# Reshaping a nanobody against a DUF2066 protein

The target is a DUF2066 domain-containing protein from Gammaproteobacteria.

Target sequence: VLAWWLNESADGSSLVGDNQASAEPLKRAAQNRGLPLRLPLADLDEQIVGTPENLTAAQPDALRAASERYAADALLAVDAKEADGKWQAQWRLWMGDSREQGQAEGASPDALADSVMLAVG

Starting nanobody, numbered sequentially: EVQLQASGGGLVQAGGSLRLSCAASRSSSRIRAMGWYRQAPGKQRELVASISIGGTTFYPDSVKGRFAISRDNAENTVYLQMNSLKPEDTAVYYCNTMTDNRRIFWGQGTQVTVSS

Predicted structure:
């Protein structure tokens, strides 16, 4: 699963990349569930796909174009929002012709990532 | 922090053209990707064009062949050439950028109105 994960907070927006500290909760949650997770490499050219509207409302052609080099069997888009130390997310999952979506919440980045990985795993 | 200033919007008749520009402030973080989005009343903001630091572009089908994105890396400026404009292109157009630490910054937007 290739994950396009946007974190939003009062400090602004950022996309989670493979070699960043913000990736560690996602990697732990996926590893604990045996879910093969891939994240975008931080130093590659990437098309900007990281608005909340794009990730959750899904312009799938934009995500697919940005994802082609990874050859992933599934695409996960997550829009995660932090307010007052609490996390809420909307997610969408594409696997072949299958499309799923949902929400998740957690009291920490780890708890949120665990909730998302449980829902998609 | 990166500040973005978009300009070039206005009123144009269907079939006409406009060129938008968006200048990014200089920053300690390097500008990597730049993009143009639009939002019409009652709709979600949608990507209309993006360009990587290496010049790779993307367009959704709704604008492909009519819109062209380009960038001037020396001036940290991105452009959107919009040709064969339709009333459906009426929206506020926003530029954004992603820096090398993957932070995302937005401009304030410029109104484009296409009359029939």
């Amino acid at each position: 699963v290739l994950a396009w994960w946007l974190n939003e907070s009062a400090d602004g927006s950022s996309l989670v990349g493979d070699n960043q500290a913000s990736a560690e909760p996602l990697k732990r949650a996926a590893q604990n569930r045996g879910l093969p997770l891939r994240l975008p490499l931080a130093d590659l050219d990437e098309q900007i796909v990281g608005t909340p509207e794009n990730l959750t409302a899904a312009q799938p052609d934009a995500l697919r174009a940005a994802s082609e080099r990874y050859a992933a069997d599934a695409l996960l888009a997550v829009d995660a929002k932090e307010a007052d130390g609490k996390w809420q997310a909307q997610w969408r999952l594409w696997m072949g012709d299958s499309r799923e979506q949902g929400q998740a919440e957690g009291a920490s980045p780890d708890a949120l990532a665990d909730s998302v990985m449980l829902a998609v795993g | 922090e990166v500040q973005l200033q978009a300009s070039g919007g206005g009123l144009v008749q269907a079939g006409g053209s406009l060129r938008l520009s968006c200048a990014a402030s200089r920053s300690s973080s390097r500008i990597r990707a730049m993009g143009w989005y639009r939002q019409a009343p009652g709709k979600q903001r949608e990507l209309v064009a993006s360009i990587s630091i290496g010049g790779t572009t993307f367009y959704p089908d709704s604008v492909k062949g009519r819109f062209a994105i380009s960038r001037d890396n020396a001036e940290n400026t991105v452009y959107l050439q919009m040709n064969s404009l339709k009333p459906e292109d009426t929206a506020v157009y926003y530029c954004n950028t992603m820096t090398d630490n993957r932070r995302i910054f937005w401009g304030q937007g410029t109104q484009v109105t296409v009359s029939s």

All structures and binding changes here are computed predictions, not laboratory measurements.

## 1. Positions 53 and 103

The binder takes I to V at position 53 and R to D at position 103. I53 grazes target D45, and R103 hydrogen-bonds to the target's D11 backbone. Against the starting design, this candidate is a far weaker predicted binder and is dropped. No reliable pose emerges; the new carboxylate may repel target D11.

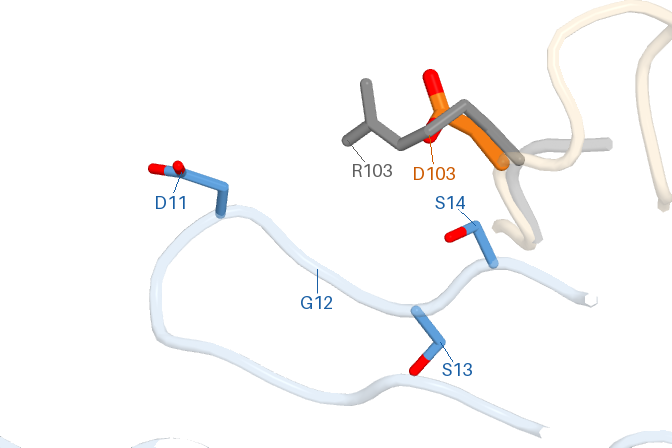
R to D at position 103, overlaid on the earlier pose, with the old side chain gray, the new orange and target D11 through S14 blue. Dashes in these pictures mark polar contacts in a single prediction; the text counts only contacts that most of the models share.

## 2. Positions 52 and 102

Next come S to R at position 52 and R to Y at position 102. S52 hydrogen-bonds to target D45, while R102 forms a salt bridge with target E46. Following these swaps, predicted binding is reduced. R52 pairs with target D45 but approaches target R69, and Y102 keeps the backbone bond to target L15 without the salt bridge. Either electrostatic penalty could be responsible.

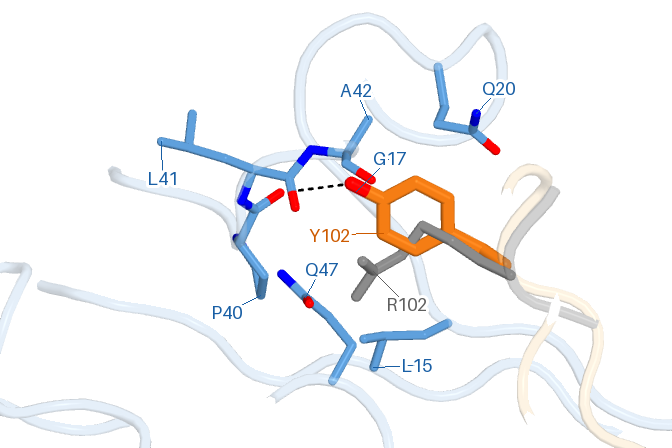
R to Y at position 102, with target L15, G17, Q20 and A42.

## 3. Positions 35 and 52

G to F at position 35, which brushes target I48, joins S to R at position 52, beside target D45. The modelled interaction is badly undermined, with no dependable pose. Since R52 could dock in the previous candidate, I suspect crowding by the phenylalanine.

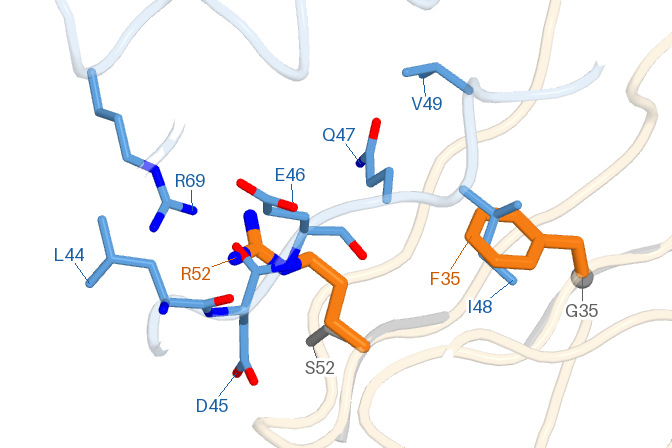
S to R at position 52 and G to F at position 35, overlaid on the earlier pose near target D45 and I48.

## 4. Positions 53 and 104

This candidate has I to R at position 53, near target D45, and I to F at position 104, whose backbone pairs with target S13. It shows essentially unchanged predicted binding, so the starting design remains the current lead. R53 meets target L44, and F104 adds contacts including target L6, I48 and P52. Binder R32 gains a salt bridge, but it and binder T57 each lose a hydrogen bond, perhaps cancelling the benefit.

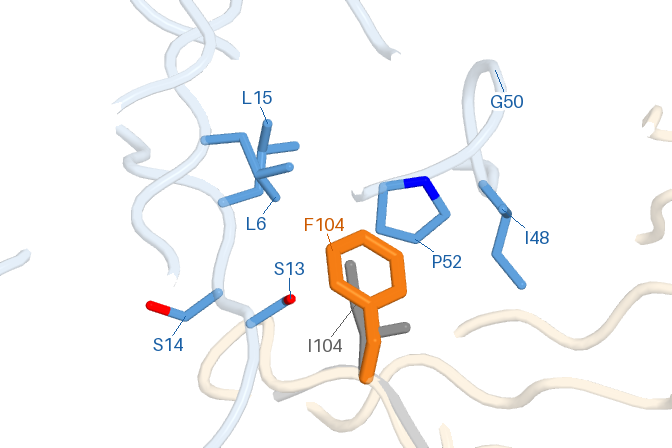
I to F at position 104, with target L6, S13, I48 and P52.

## 5. Positions 33, 35, 50 and 102

A to K at position 33, G to L at position 35 and S to Y at position 50 all border target I48; R to V at position 102 replaces target E46's partner. Together they are expected to lower affinity sharply. The complex cannot be placed convincingly, possibly because three larger side chains crowd target I48.

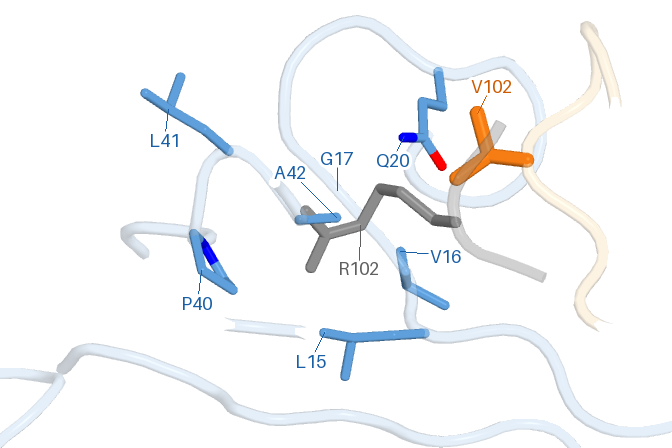
R to V at position 102, with target L15, G17 and Q20.

## 6. Positions 33, 56, 58 and 100

The swaps are A to P at position 33, T to S at position 56, F to Y at position 58 and D to R at position 100. A33 rests on target I48, T56 skims target Q47, F58 lies against the target helix at D61, A62 and A65, and D100 has no stable partner. This candidate is a far stronger predicted binder and becomes the current lead.

P33 spans target E46 to I48, S56 hydrogen-bonds to target D45 and Q47, and Y58 covers both alanines. R100 has no stable partner either. Binder S52 and G54 now bond to the target's L44 backbone, and the two chains' D61 residues no longer sit close. Better seating of CDR2 is plausible, though no single swap can be credited.

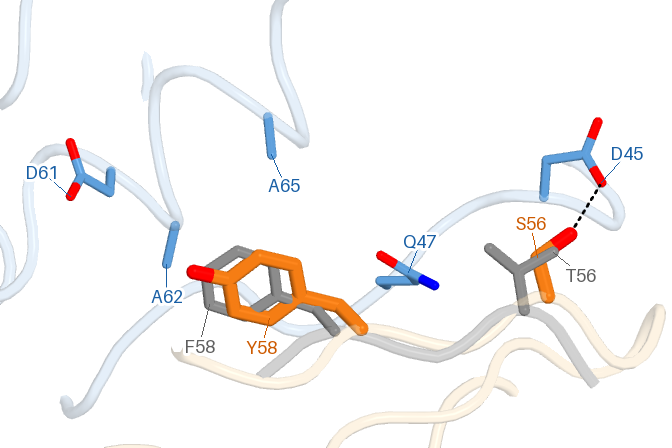
F to Y at position 58 and T to S at position 56, with target D45, Q47, A62 and A65.

## 7. Positions 35, 52, 56 and 104

G to L at position 35, S to R at position 52 and S to Y at position 56 alter residues facing the target's L44 to I48 loop. I to T at position 104 alters target S13's partner. Following these swaps, computed binding is greatly reduced. No trustworthy pose remains, perhaps because the loop cannot accommodate the bulk.

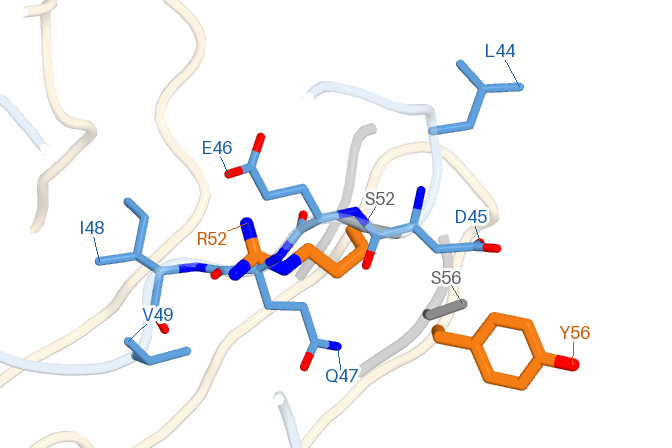
S to R at position 52 and S to Y at position 56, overlaid on the earlier pose near target L44 through V49.

## 8. Positions 58, 96, 102 and 104

Here we have Y to E at position 58, N to R at position 96, R to S at position 102 and I to L at position 104. The old residues touch target A62, I48, E46 and S13, respectively. The predicted interaction is severely undermined. Docking is uncertain, but charges beside nonpolar patches probably cost something.

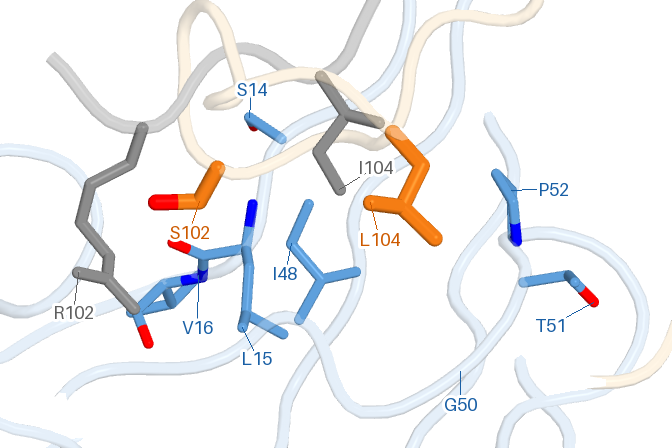
R to S at position 102 and I to L at position 104, overlaid on the earlier pose near target L15 and I48.

## 9. Positions 52, 53, 58 and 103

S to A at position 52 and I to Y at position 53 change target L44's neighbours. Y to D at position 58 and R to I at position 103 change the partners of the target's helical alanines and D11. The candidate shows much poorer predicted binding. It docks differently, with I103 on target Q20 and all three swapped CDR2 residues disengaged, suggesting that CDR2 helps set the orientation.

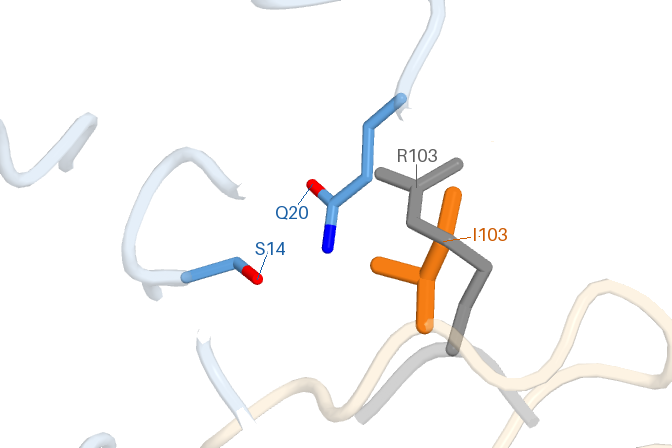
R to I at position 103, with the old binder overlaid on the new pose near target S14 and Q20.

## 10. Positions 101 and 102

N to H at position 101, which grazes target Q20, accompanies R to Y at position 102, target E46's partner. The pair is expected to lower affinity substantially. H101 stays peripheral, Y102 lacks the salt bridge, and CDR2 loses three hydrogen bonds. As in candidate 2, aromatic packing seems a poor substitute for the charge.

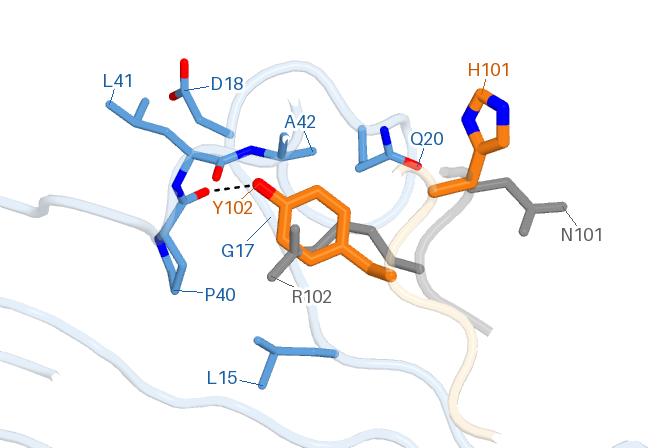
R to Y at position 102 and N to H at position 101, with target L15, Q20 and A42.

## 11. Positions 32, 53, 98 and 101

This candidate combines R to Y at position 32, I to F at position 53, M to Q at position 98 and N to T at position 101. The originals lie by target D43, L44, I48 and Q20, respectively. Against the current lead, it is a far weaker predicted binder. Without a credible pose, losing methionine's nonpolar packing is only one possible cause.

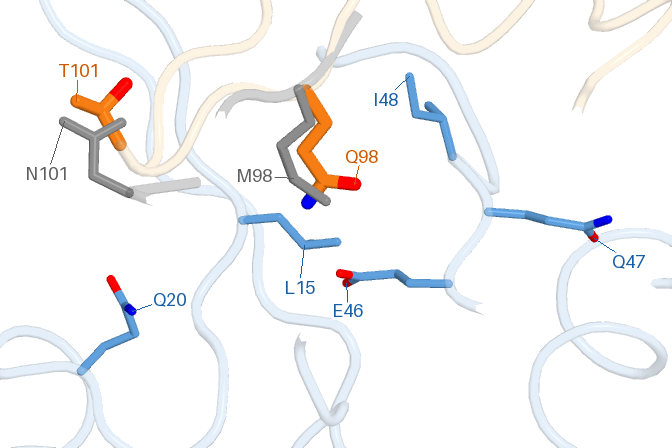
M to Q at position 98 and N to T at position 101, overlaid on the earlier pose near target L15, Q20 and I48.

## 12. Positions 98 and 102

M to R at position 98 and R to V at position 102 replace two residues touching target L15 and E46. Afterwards, predicted binding falls steeply and no pose is convincing. Apparently an arginine at 98, beside hydrophobic target L15 and I48, cannot stand in for the one at 102.

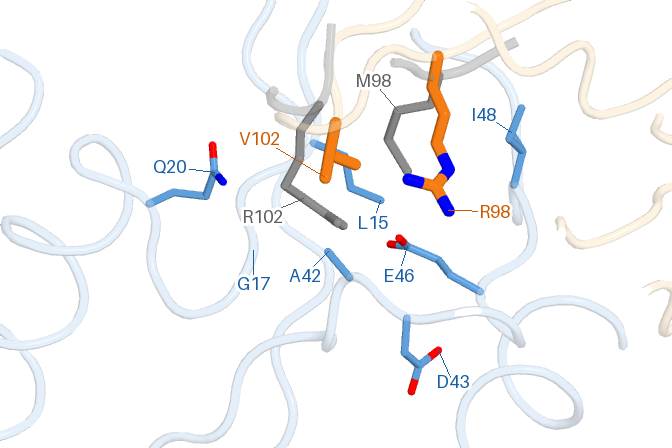
R to V at position 102 and M to R at position 98, overlaid on the earlier pose near target L15, E46 and I48.

## 13. Positions 32 and 56

R to L at position 32 and S to I at position 56 replace hydrogen-bond partners of the target's D43 backbone and D45, respectively. The modelled interaction is reinforced, making this the current lead. L32 has no persistent contact, while I56 leans on target D45 and keeps its backbone bond to target Q47. Binder I53 gains a backbone bond to target L44, so the pair may let CDR2 settle more snugly.

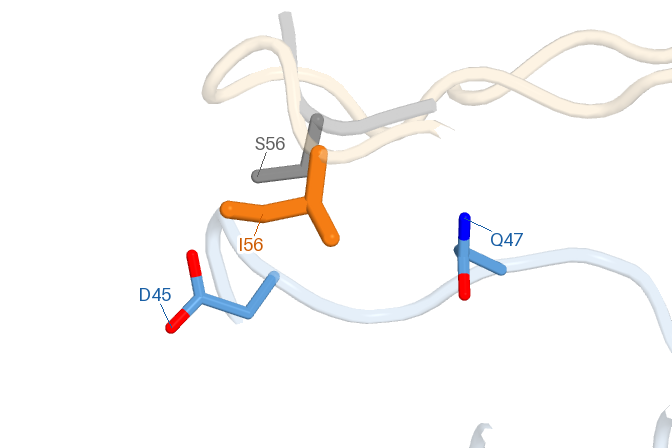
S to I at position 56, with target D45 and Q47.

## 14. Positions 58 and 103

Y to V at position 58 changes the ring over target A62 and A65, and R to I at position 103 changes target D11's partner. This candidate shows much poorer computed binding. V58 shifts to target Q47 and A66, I103 loses the hydrogen bond, and binder Y37 and R45 lose polar links to target T51, N54 and E53. The ring may help position the framework.

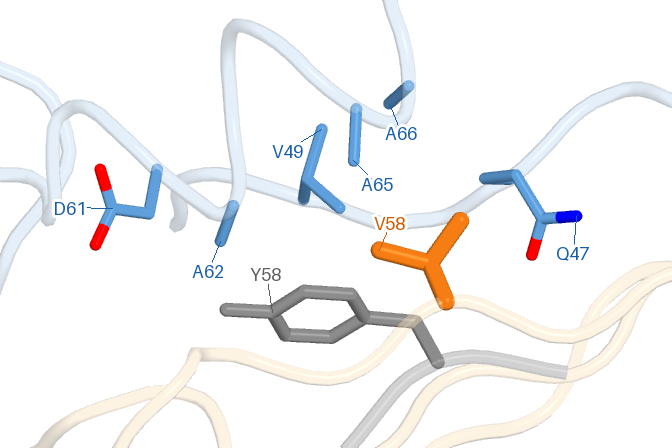
Y to V at position 58, with target Q47, A62, A65 and A66.

## 15. Positions 35, 58, 97 and 101

G to N at position 35 and T to V at position 97 both lie at the edge of target I48. With them come Y to S at position 58, on the target helix, and N to D at position 101, near target Q20. These are expected to lower affinity greatly. The pose is unresolved; filling position 35 or removing the ring could explain it.

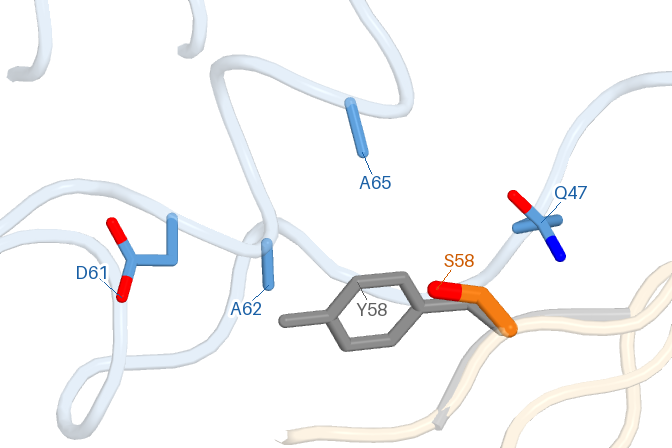
Y to S at position 58, overlaid on the earlier pose near target A62 and A65.

## 16. Positions 56 and 104

I to L at position 56 and I to Q at position 104 affect contacts with target D45 and S13, respectively. Against the current lead, this is a far weaker predicted binder, with no secure pose. Position 104 may prefer a hydrophobic side chain, consistent with the tolerated phenylalanine, though the leucine could also matter.

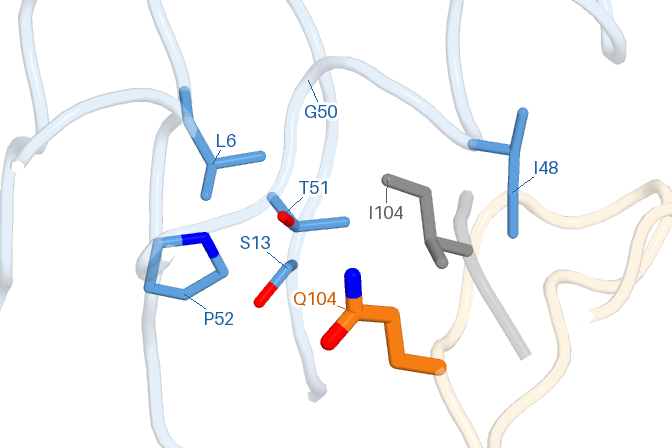
I to Q at position 104, with target L6, S13, I48 and P52.

## 17. Positions 32, 33, 56 and 58

Four starting residues return: L to R at position 32, P to A at position 33, I to T at position 56 and Y to F at position 58. L32 has no regular partner; the others touch target I48, D45 and A62, respectively. Predicted binding is greatly reduced. The two D61 residues approach again, and binder Y37 and I53 lose hydrogen bonds. Only binder R100 still differs from the start, so it seems insufficient to explain the earlier gains.

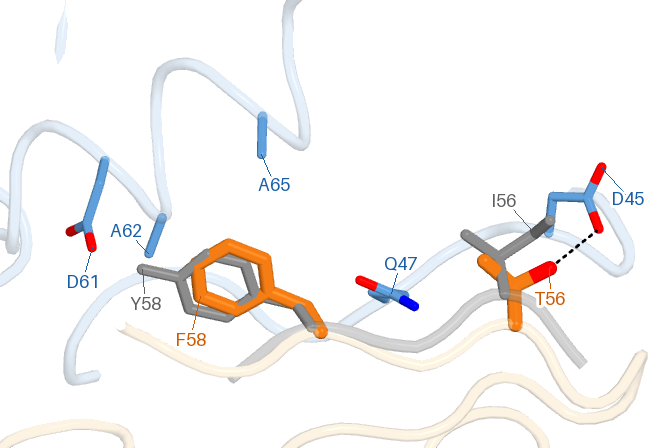
Y to F at position 58 and I to T at position 56, with target D45, Q47, D61 and A65.

## 18. Positions 52 and 56

S to D at position 52 and I to V at position 56 change two residues resting on target D45. The computed interaction is heavily undermined, leaving no reliable pose. Repulsion between the new aspartate and target D45 is a likely contributor.

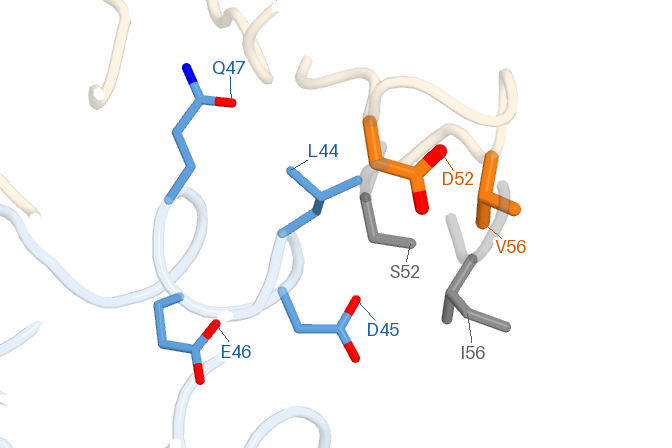
S to D at position 52 and I to V at position 56, overlaid on the earlier pose near target L44 through Q47.

## What the predictions favor

Candidate 13 is the best overall, carrying L32, P33, I56, Y58 and R100, with far better predicted binding than the start.

Final sequence: EVQLQASGGGLVQAGGSLRLSCAASRSSSRILPMGWYRQAPGKQRELVASISIGGITYYPDSVKGRFAISRDNAENTVYLQMNSLKPEDTAVYYCNTMTRNRRIFWGQGTQVTVSS

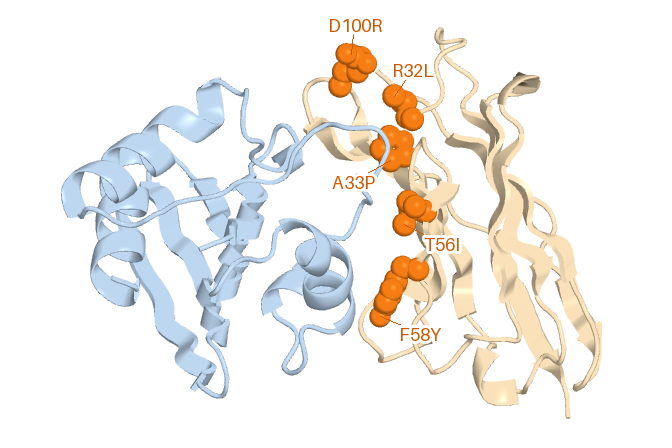
The final complex, with the target pale blue, the binder pale orange and side chains changed from the start as orange spheres.

The predictions favor a close fit around the target's L44 to I48 loop: glycine at binder position 35, serine at 52, nonpolar packing from P33, I56 and M98, and backbone bonds from I53 and G54. They also favor tyrosine at 58 over the target helix, arginine at 102 for target E46 and at 103 for target D11, and a hydrophobic residue at 104. Binder Y37, R45 and W106 supply framework contacts.

Since every swap comes in combination, these preferences are inferences. They argue against bulk at position 35, a charge at 52, removing the ring at 58, and giving up the salt bridge at 102.